Minibinder design review: a GIY-YIG domain-containing protein

The target is a GIY-YIG domain-containing protein from Chromobacteriaceae.

Target sequence: MPASKSAAARDPQGRASPRPWFLYVLRCRDGALYTGVTTDVARRYAQHAAGKGARYTRLNPPQALALVLVCAGRSEALKAEYAFKRLDRAAKLDFLNRHAPADGDFSVFMSSPAAGNTD

Starting binder sequence: EEEEEEEEIEEEIEEIEEHLKGWSLGEIKKDPDKYLERLRKENPDSKIYKQFKRLFKRMMKIMKDLRDALKKKLEKLKKEKEKKEKEKKQ

In silico complex, binder last:
């Protein structure tokens, strides 16, 4: 019964290619920004908030989403991830100011997905 | 030491240029209308479809702005490289 986490990660992720991917940016406790991509923003955020997402966010827990960008596929999301990560902090903050929702409302991406039972 | 710094800047310039080249050649051409058409067939009359249609329309604008921001970083790096070359010749 061990290793159930790794088995769930093996789902055929390269399969049905035209499904949305998301770029997301987290605002962390120390003011730092964390950038990643996912097919399920709510699930990924919960992993980060529980200390199970990445070493960086374990040390700098997420406080909020700063941006979510829907992309047509994985390639577009990865391209956006690279570009955002290469921006310096001033440029990242300027970009977020222009494109993040003014009220910080990401609820459309945080709905309970039906796939929550498929870890 | 100064030559190692210049090499790191040049490497970053080359990486960003290669990334932008791929950005402009093919992967931006993906047609969100084809994806949305498939989504419509699978979820007719879905509120989710209408929200995603709006979000995908925004995606192209935001992706253009992100590309432009990366181009600005590239120009800053090229100016930094130019400065270091002048200082080396002085």
């Amino acid at each position: 019964m061990p290793a159930s986490k790794s088995a769930a990660a093996r789902d055929p992720q390269g399969r049905a290619s035209p499904r949305p991917w998301f770029l997301y940016v987290l605002r962390c406790r120390d003011g730092a920004l964390y950038t990643g991509v996912t097919t399920d923003v709510a699930r990924r955020y919960a992993q980060h908030a529980a200390g199970k997402g990445a070493r960086y966010t374990r040390l700098n827990p997420p406080q909020a989403l700063a941006l979510v960008l829907v992309c047509a596929g994985r390639s577009e999301a990865l391209k956006a991830e690279y570009a955002f990560k290469r921006l310096d902090r001033a440029a990242k903050l300027d970009f977020l100011n222009r494109h993040a929702p003014a009220d910080g409302d990401f609820s459309v991406f945080m709905s309970s997905p039906a796939a929550g039972n498929t870890d | 030491e100064e030559e190692e710094e210049e090499e790191e800047i040049e490497e970053e310039i080359e990486e960003i240029e290669e990334h932008l080249k791929g950005w402009s050649l093919g992967e931006i051409k993906k047609d969100p209308d084809k994806y949305l058409e498939r989504l419509r067939k699978e979820n007719p009359d879905s509120k989710i479809y209408k929200q995603f249609k709006r979000l995908f329309k925004r995606m192209m604008k935001i992706m253009k702005d992100l590309r432009d921001a990366l181009k600005k970083k590239l120009e800053k790096l090229k100016k930094e490289k130019e400065k270091k070359e002048k200082e080396k010749k002085q």

All structures and binding outcomes here are computational predictions, and none has been measured.

1. Putting phenylalanine in place of Trp23 and arginine in place of Lys30 likely makes the binder far looser than the starting design, which remains the template (the best design so far). In the template, Trp23 reaches from a loop to target Lys79 and Ala83, while Lys30 in helix 2 forms a salt bridge with target Glu76. Aromatic character and positive charge are both preserved, yet the variant cannot be placed reliably on the target. This round cannot tell the two replacements apart.

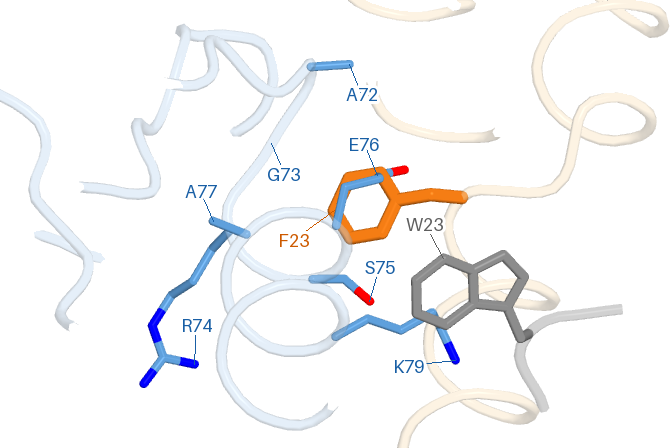
Phenylalanine (new, orange) in place of Trp23 (old, gray), overlaid on the template's pose, with target residues including Glu76 and Lys79 in blue. Each close-up shows one of several predicted models, with close polar atoms joined by dashes; a bond that most other predictions lack is treated as absent in the text.

2. Where the binder takes arginine in place of Lys30 and glutamine in place of Phe52, its predicted affinity falls steeply, and neither is kept. Phe52, in helix 3, rests against target Pro20. A polar amide plausibly suits that nonpolar ring poorly, but the salt bridge to target Glu76 may also suffer, and there is no dependable model of the new complex to decide the matter.

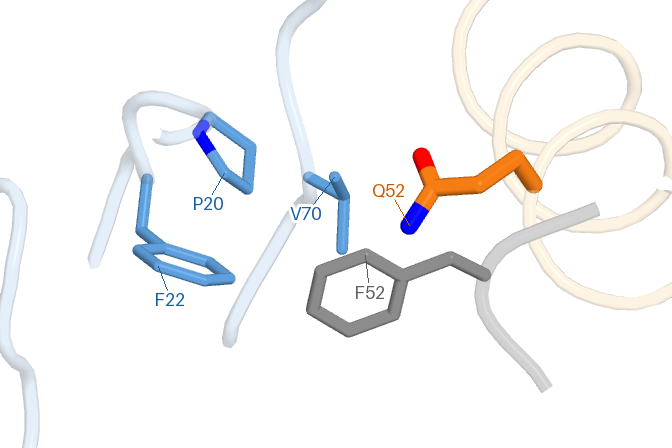
Glutamine in place of Phe52, with target Pro20, Phe22 and Val70.

3. Modeling suggests that, with phenylalanine in place of Trp23 alone, the binder loses much of its affinity, so the template stands. Its position on the target again becomes uncertain, and this replacement could by itself account for round 1. The smaller ring may fail to span the surface that tryptophan covers at target Lys79 and Ala83.

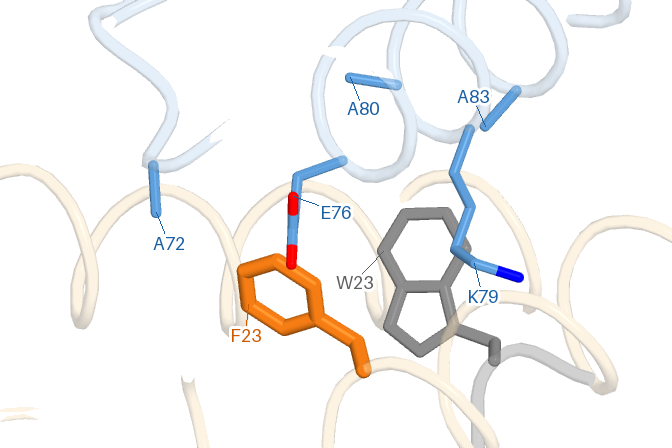
Phenylalanine in place of Trp23, overlaid on the template's pose, with target Glu76, Lys79 and Ala83.

4. Aspartate in place of Glu15, with phenylalanine in place of Tyr35, is predicted to be strongly affinity-reducing, and both are dropped. Glu15 in helix 1 only grazes target Tyr82 and Arg86, while Tyr35 in helix 2 lies against target Pro18 and Arg19. The variant has no clear binding mode, and the old contacts do not explain why a shorter acid and a missing hydroxyl cost so much.

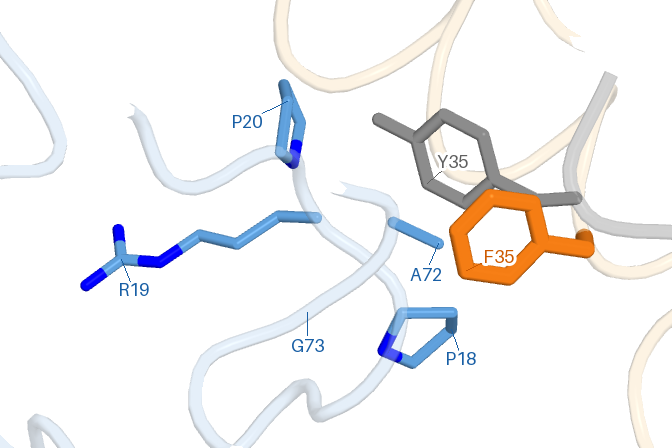
Phenylalanine in place of Tyr35, overlaid on the template's pose, with target Pro18, Arg19 and Pro20.

5. The variant with tryptophan in place of Tyr35 and valine in place of Gln51 is expected to bind far worse, and is set aside. Its new contacts cannot be trusted. Tryptophan may be too bulky beside target Pro18 and Arg19, though round 4 hints that size is not the whole story. Gln51 only brushes target Val108, but valine is a poor helix former and could unsettle helix 3.

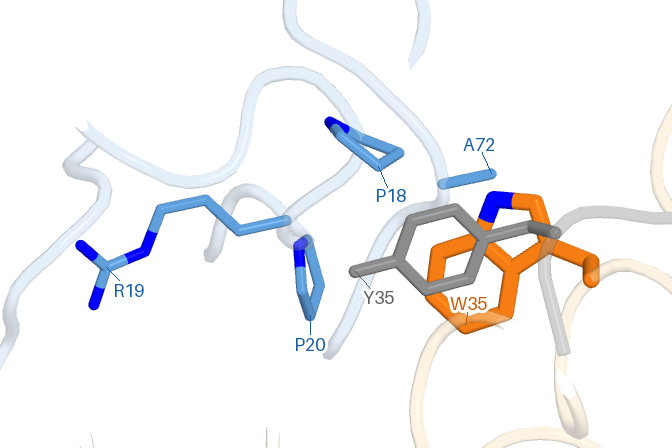
Tryptophan in place of Tyr35, with target Pro18, Arg19 and Pro20.

6. With lysine in place of Glu27 and tyrosine in place of Arg38, both in helix 2, the design behaves in the model as a compromised binder, and is not adopted. Neither side chain at position 27 holds a lasting contact. Arg38 leans on target Pro18, whereas the tyrosine merely skims target Pro113 and Ala114. The binder also shifts: helix 1 gains contacts, including a salt bridge from Glu8 to target Arg86, but His19 loses target Tyr82 and its hydrogen bond to the target Lys79 backbone, and Trp23 leaves Lys79. The gains apparently do not cover the losses.

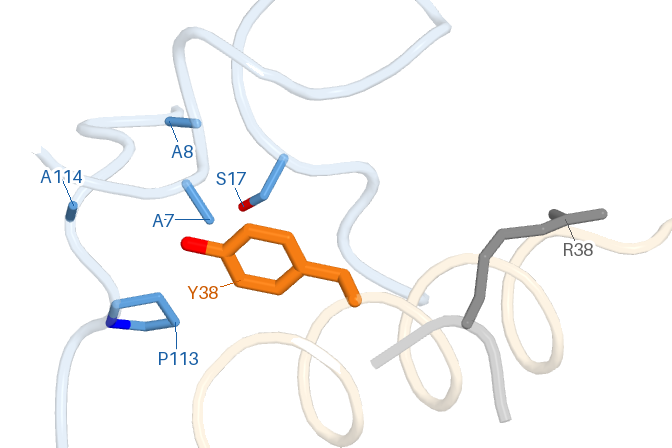
Tyrosine in place of Arg38, with the template overlaid on the new pose near target Ser17, Pro113 and Ala114.

7. Leucine in place of Met63 likely makes the binder far looser than the template, so methionine stays. Met63 extends from helix 3 to target Leu69 and Ala80, while the leucine variant finds no convincing placement. Both side chains are hydrophobic, which suggests that shape matters here: a flexible, unbranched chain may fit where a branched one cannot.

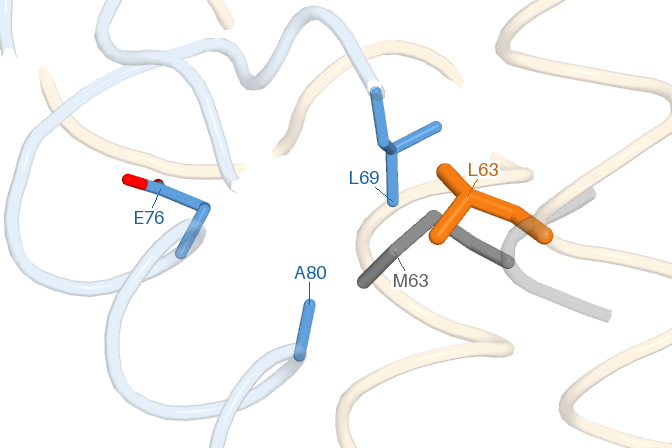
Leucine in place of Met63, with target Leu69, Glu76 and Ala80.

8. Where the binder takes asparagine in place of Trp23 and threonine in place of Asp65, its computed affinity drops sharply, and the template is unchanged. Asp65 in helix 3 forms a salt bridge with target Arg98 and a hydrogen bond with target His99. Neutral threonine cannot supply that charge, and asparagine removes the large ring beside target Lys79 and Ala83. Either loss could be responsible, and the new complex is too uncertain to inspect.

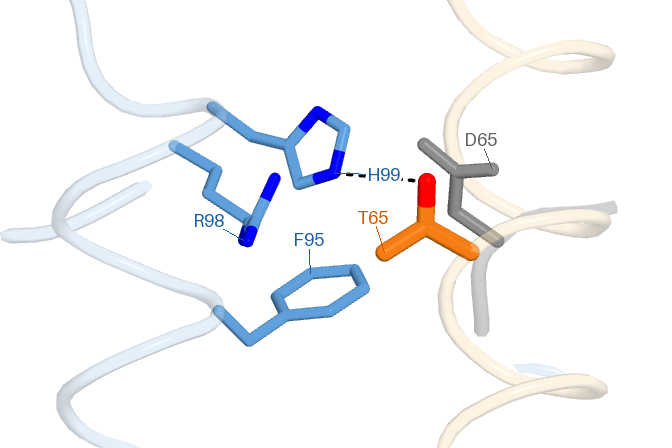
Threonine in place of Asp65, with target Phe95, Arg98 and His99.

9. Modeling suggests that, with serine in place of Ala69, the binder loses a great deal of affinity, so alanine is retained. Its methyl group, on helix 3, meets target Leu87. The variant has no well-defined position on the target, but a reasonable inference is that a hydroxyl is costly to bury against this hydrophobic patch.

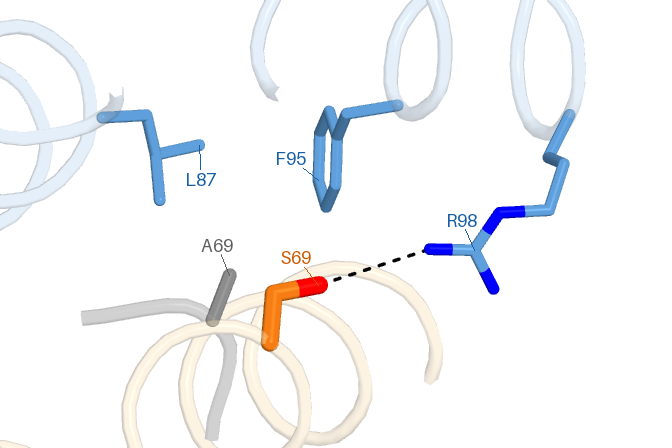
Serine in place of Ala69, with target Leu87, Phe95 and Arg98.

10. Lysine in place of Glu11, with asparagine in place of Asp31, is predicted to be affinity-enhancing, and this variant becomes the template. Position 11 in helix 1 has no persistent target contact before or after. Asp31 in helix 2 has none either, but Asn31 hydrogen-bonds to target Glu76, plausibly turning repulsion between acids into attraction. Elsewhere, Leu70 gains contact with target Tyr82, and His19 loses its hydrogen bond to the target Lys79 backbone. Neither replacement is tested alone, so the credit belongs to the pair.

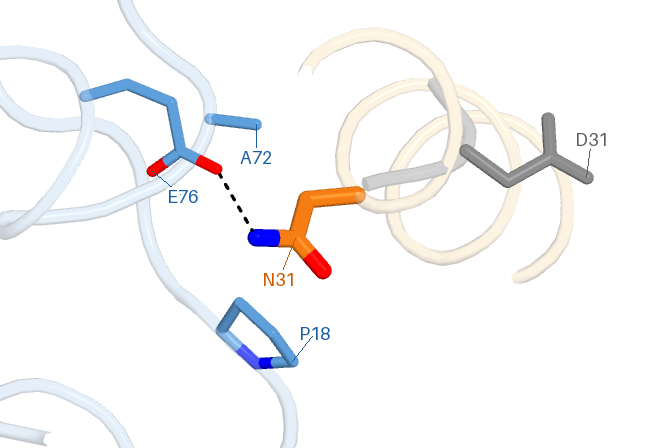
Asparagine in place of Asp31, with the earlier binder overlaid on the new pose near target Pro18, Ala72 and Glu76.

11. The variant with arginine in place of Lys50 is expected to bind worse than the new template, and is dropped. Neither side chain at this helix 3 position engages the target consistently. Binder Leu70 does lose its contact with target Tyr82, but it lies far along the helix, and local contacts leave the result unexplained.

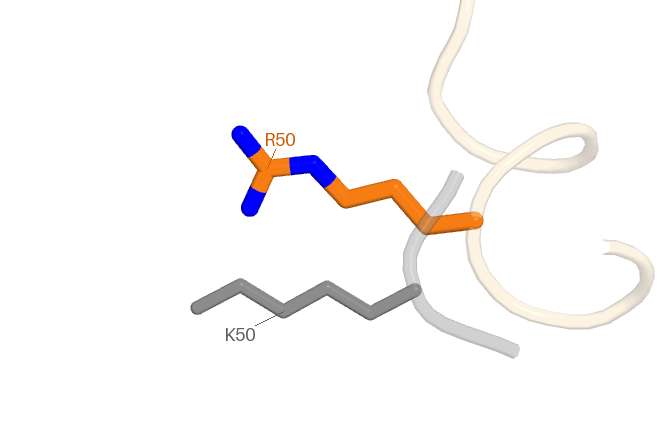
Arginine in place of Lys50, with no target residue near enough to be drawn.

12. With leucine in place of Arg58, the design behaves in the model as a severely compromised binder, so arginine stays. Arg58 in helix 3 hydrogen-bonds to the backbone of target His99, which a leucine side chain cannot do. Losing that polar anchor may be why the variant no longer settles into a credible complex.

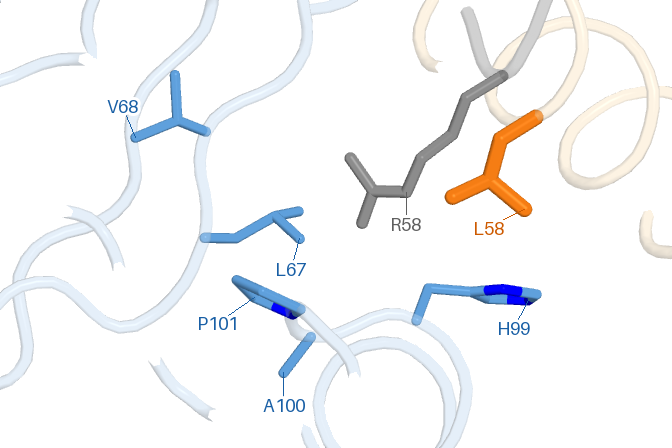
Leucine in place of Arg58, with target Val68, His99 and Pro101.

13. Putting phenylalanine in place of Trp23 and isoleucine in place of Lys61 likely makes the binder far looser than the template, and neither is carried forward. The ring at position 23 moves from target Lys79 and Ala83 to Ala72, and position 61 in helix 3 gives up a faint contact with target His99. The binder shifts, with Glu8 and Ile9 reaching target Arg86, His19 trading target Lys79 and Tyr82 for Glu76, and Tyr35 leaving target Pro20. Taken with round 3, this suggests that tryptophan helps hold the binder in register, though isoleucine may add to the loss.

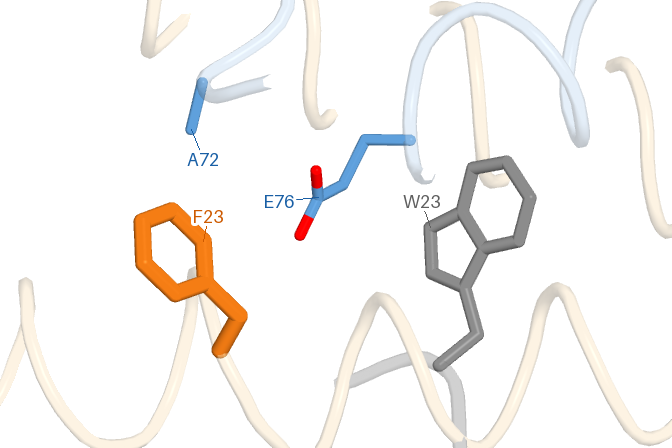
Phenylalanine in place of Trp23, with the template overlaid on the new pose near target Ala72 and Glu76.

14. Where helix 3 takes valine in place of Leu66 and tyrosine in place of Lys76, predicted affinity falls a long way, and the template holds. Leu66 nestles among target Ala80, Ala83, Phe84 and Phe95, of which the shorter valine reaches only Ala83 and Phe95. Tyrosine forfeits the salt bridge from Lys76 to target Asp88 and finds no stable partner. Both losses plausibly matter, despite a new contact between Met63 and target Glu76.

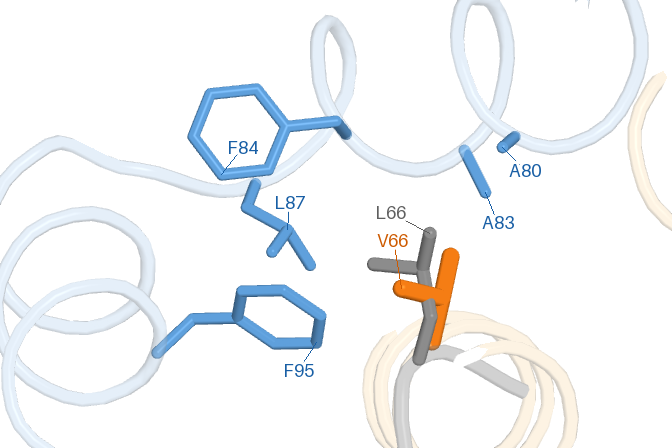
Valine in place of Leu66, with target Ala80, Ala83, Phe84 and Phe95.

15. Modeling suggests that, with tryptophan in place of Ile16, the binder loses affinity heavily, so isoleucine remains. Ile16 in helix 1 makes only glancing contact with target Tyr82. A much larger ring may crowd the target or the binder's own helices, although the variant's placement is too doubtful to show either.

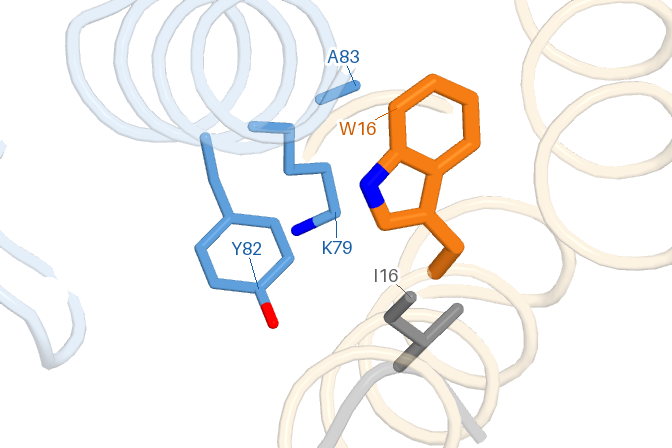
Tryptophan in place of Ile16, overlaid on the template's pose, with target Lys79, Tyr82 and Ala83.

16. Alanine in place of Pro32 is predicted to be strongly affinity-enhancing, and it joins Lys11 and Asn31 in the template. Pro32 in helix 2 sits against target Ala72, which alanine scarcely reaches, so added contact does not explain the gain. One possibility is that removing proline's ring restores a backbone amide hydrogen and lets the helix settle more favorably next to Asn31.

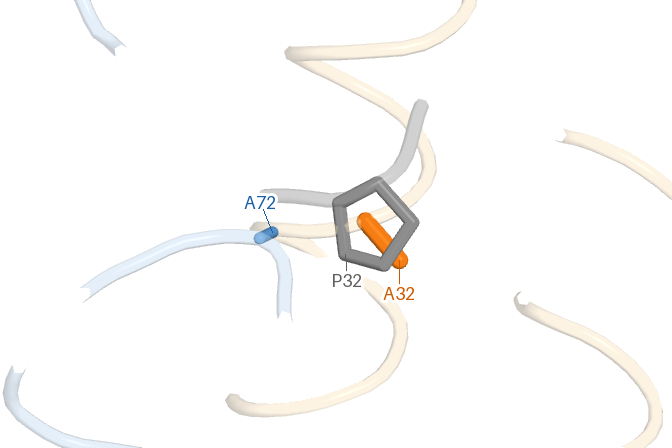
Alanine in place of Pro32, with target Ala72.

17. The variant with tryptophan in place of Arg38 is expected to bind about as well as the template, which keeps its arginine. Both side chains lie against target Ser17 and Pro18. This part of the target appears to accept either a long chain or a broad ring, with no need for a positive charge.

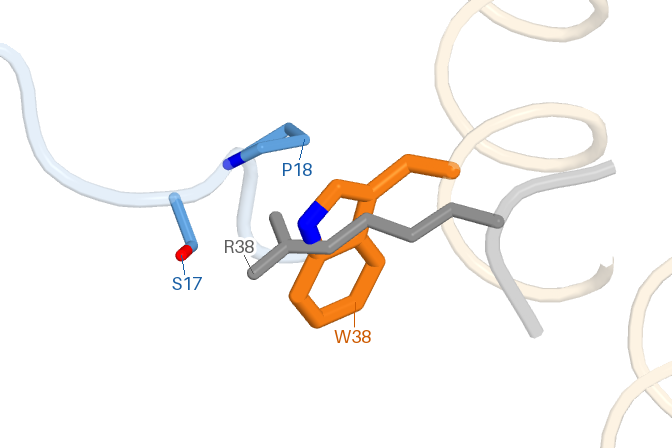
Tryptophan in place of Arg38, with target Ser17 and Pro18.

The best design overall comes from round 16 and is predicted to bind far better than the start, with a confidently modeled interface. It has lysine in place of Glu11, asparagine in place of Asp31 and alanine in place of Pro32.

Final binder sequence: EEEEEEEEIEKEIEEIEEHLKGWSLGEIKKNADKYLERLRKENPDSKIYKQFKRLFKRMMKIMKDLRDALKKKLEKLKKEKEKKEKEKKQ

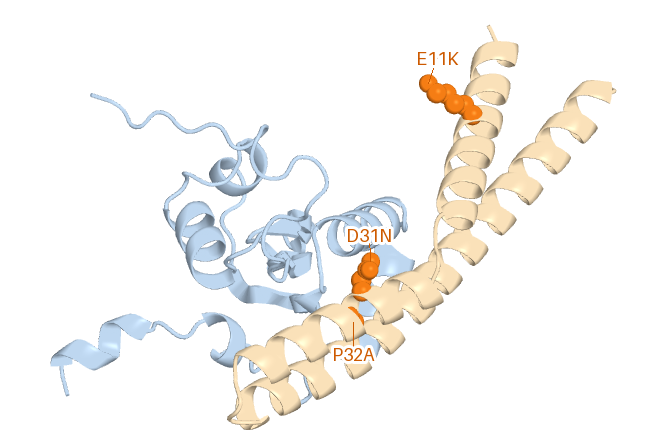
The whole final complex, with the target pale blue, the binder pale orange and the side chains that differ from the start as orange spheres.

The predictions favor a binder that presents a closely fitted hydrophobic face along helix 3. Phe52, Leu55, Phe56 and Met59 cover the target strand around Leu69 to Cys71, while Ile62, Met63, Leu66, Ala69 and Leu70 meet the surface that includes target Ala80, Ala83, Leu87 and Phe95. Single replacements support flexible methionine at position 63 and small, nonpolar alanine at 69. The case for leucine at 66 and phenylalanine at 52 rests on their contacts and on paired replacements.

Around that face, the models favor matched polar partners: Arg58 for the target His99 backbone and, on evidence from paired replacements, Asp65 for target Arg98, Lys76 for target Asp88 and a neutral amide at position 31 for target Glu76. They also favor the full tryptophan ring at position 23 beside target Lys79, and alanine over proline at 32, while position 38 takes arginine or tryptophan. They argue against a smaller side chain at 23, branching at 63, a hydroxyl at 69, a nonpolar side chain at 58 and great bulk at 16. Even conservative replacements can be costly in these predictions, so similar chemistry is no assurance of a similar fit.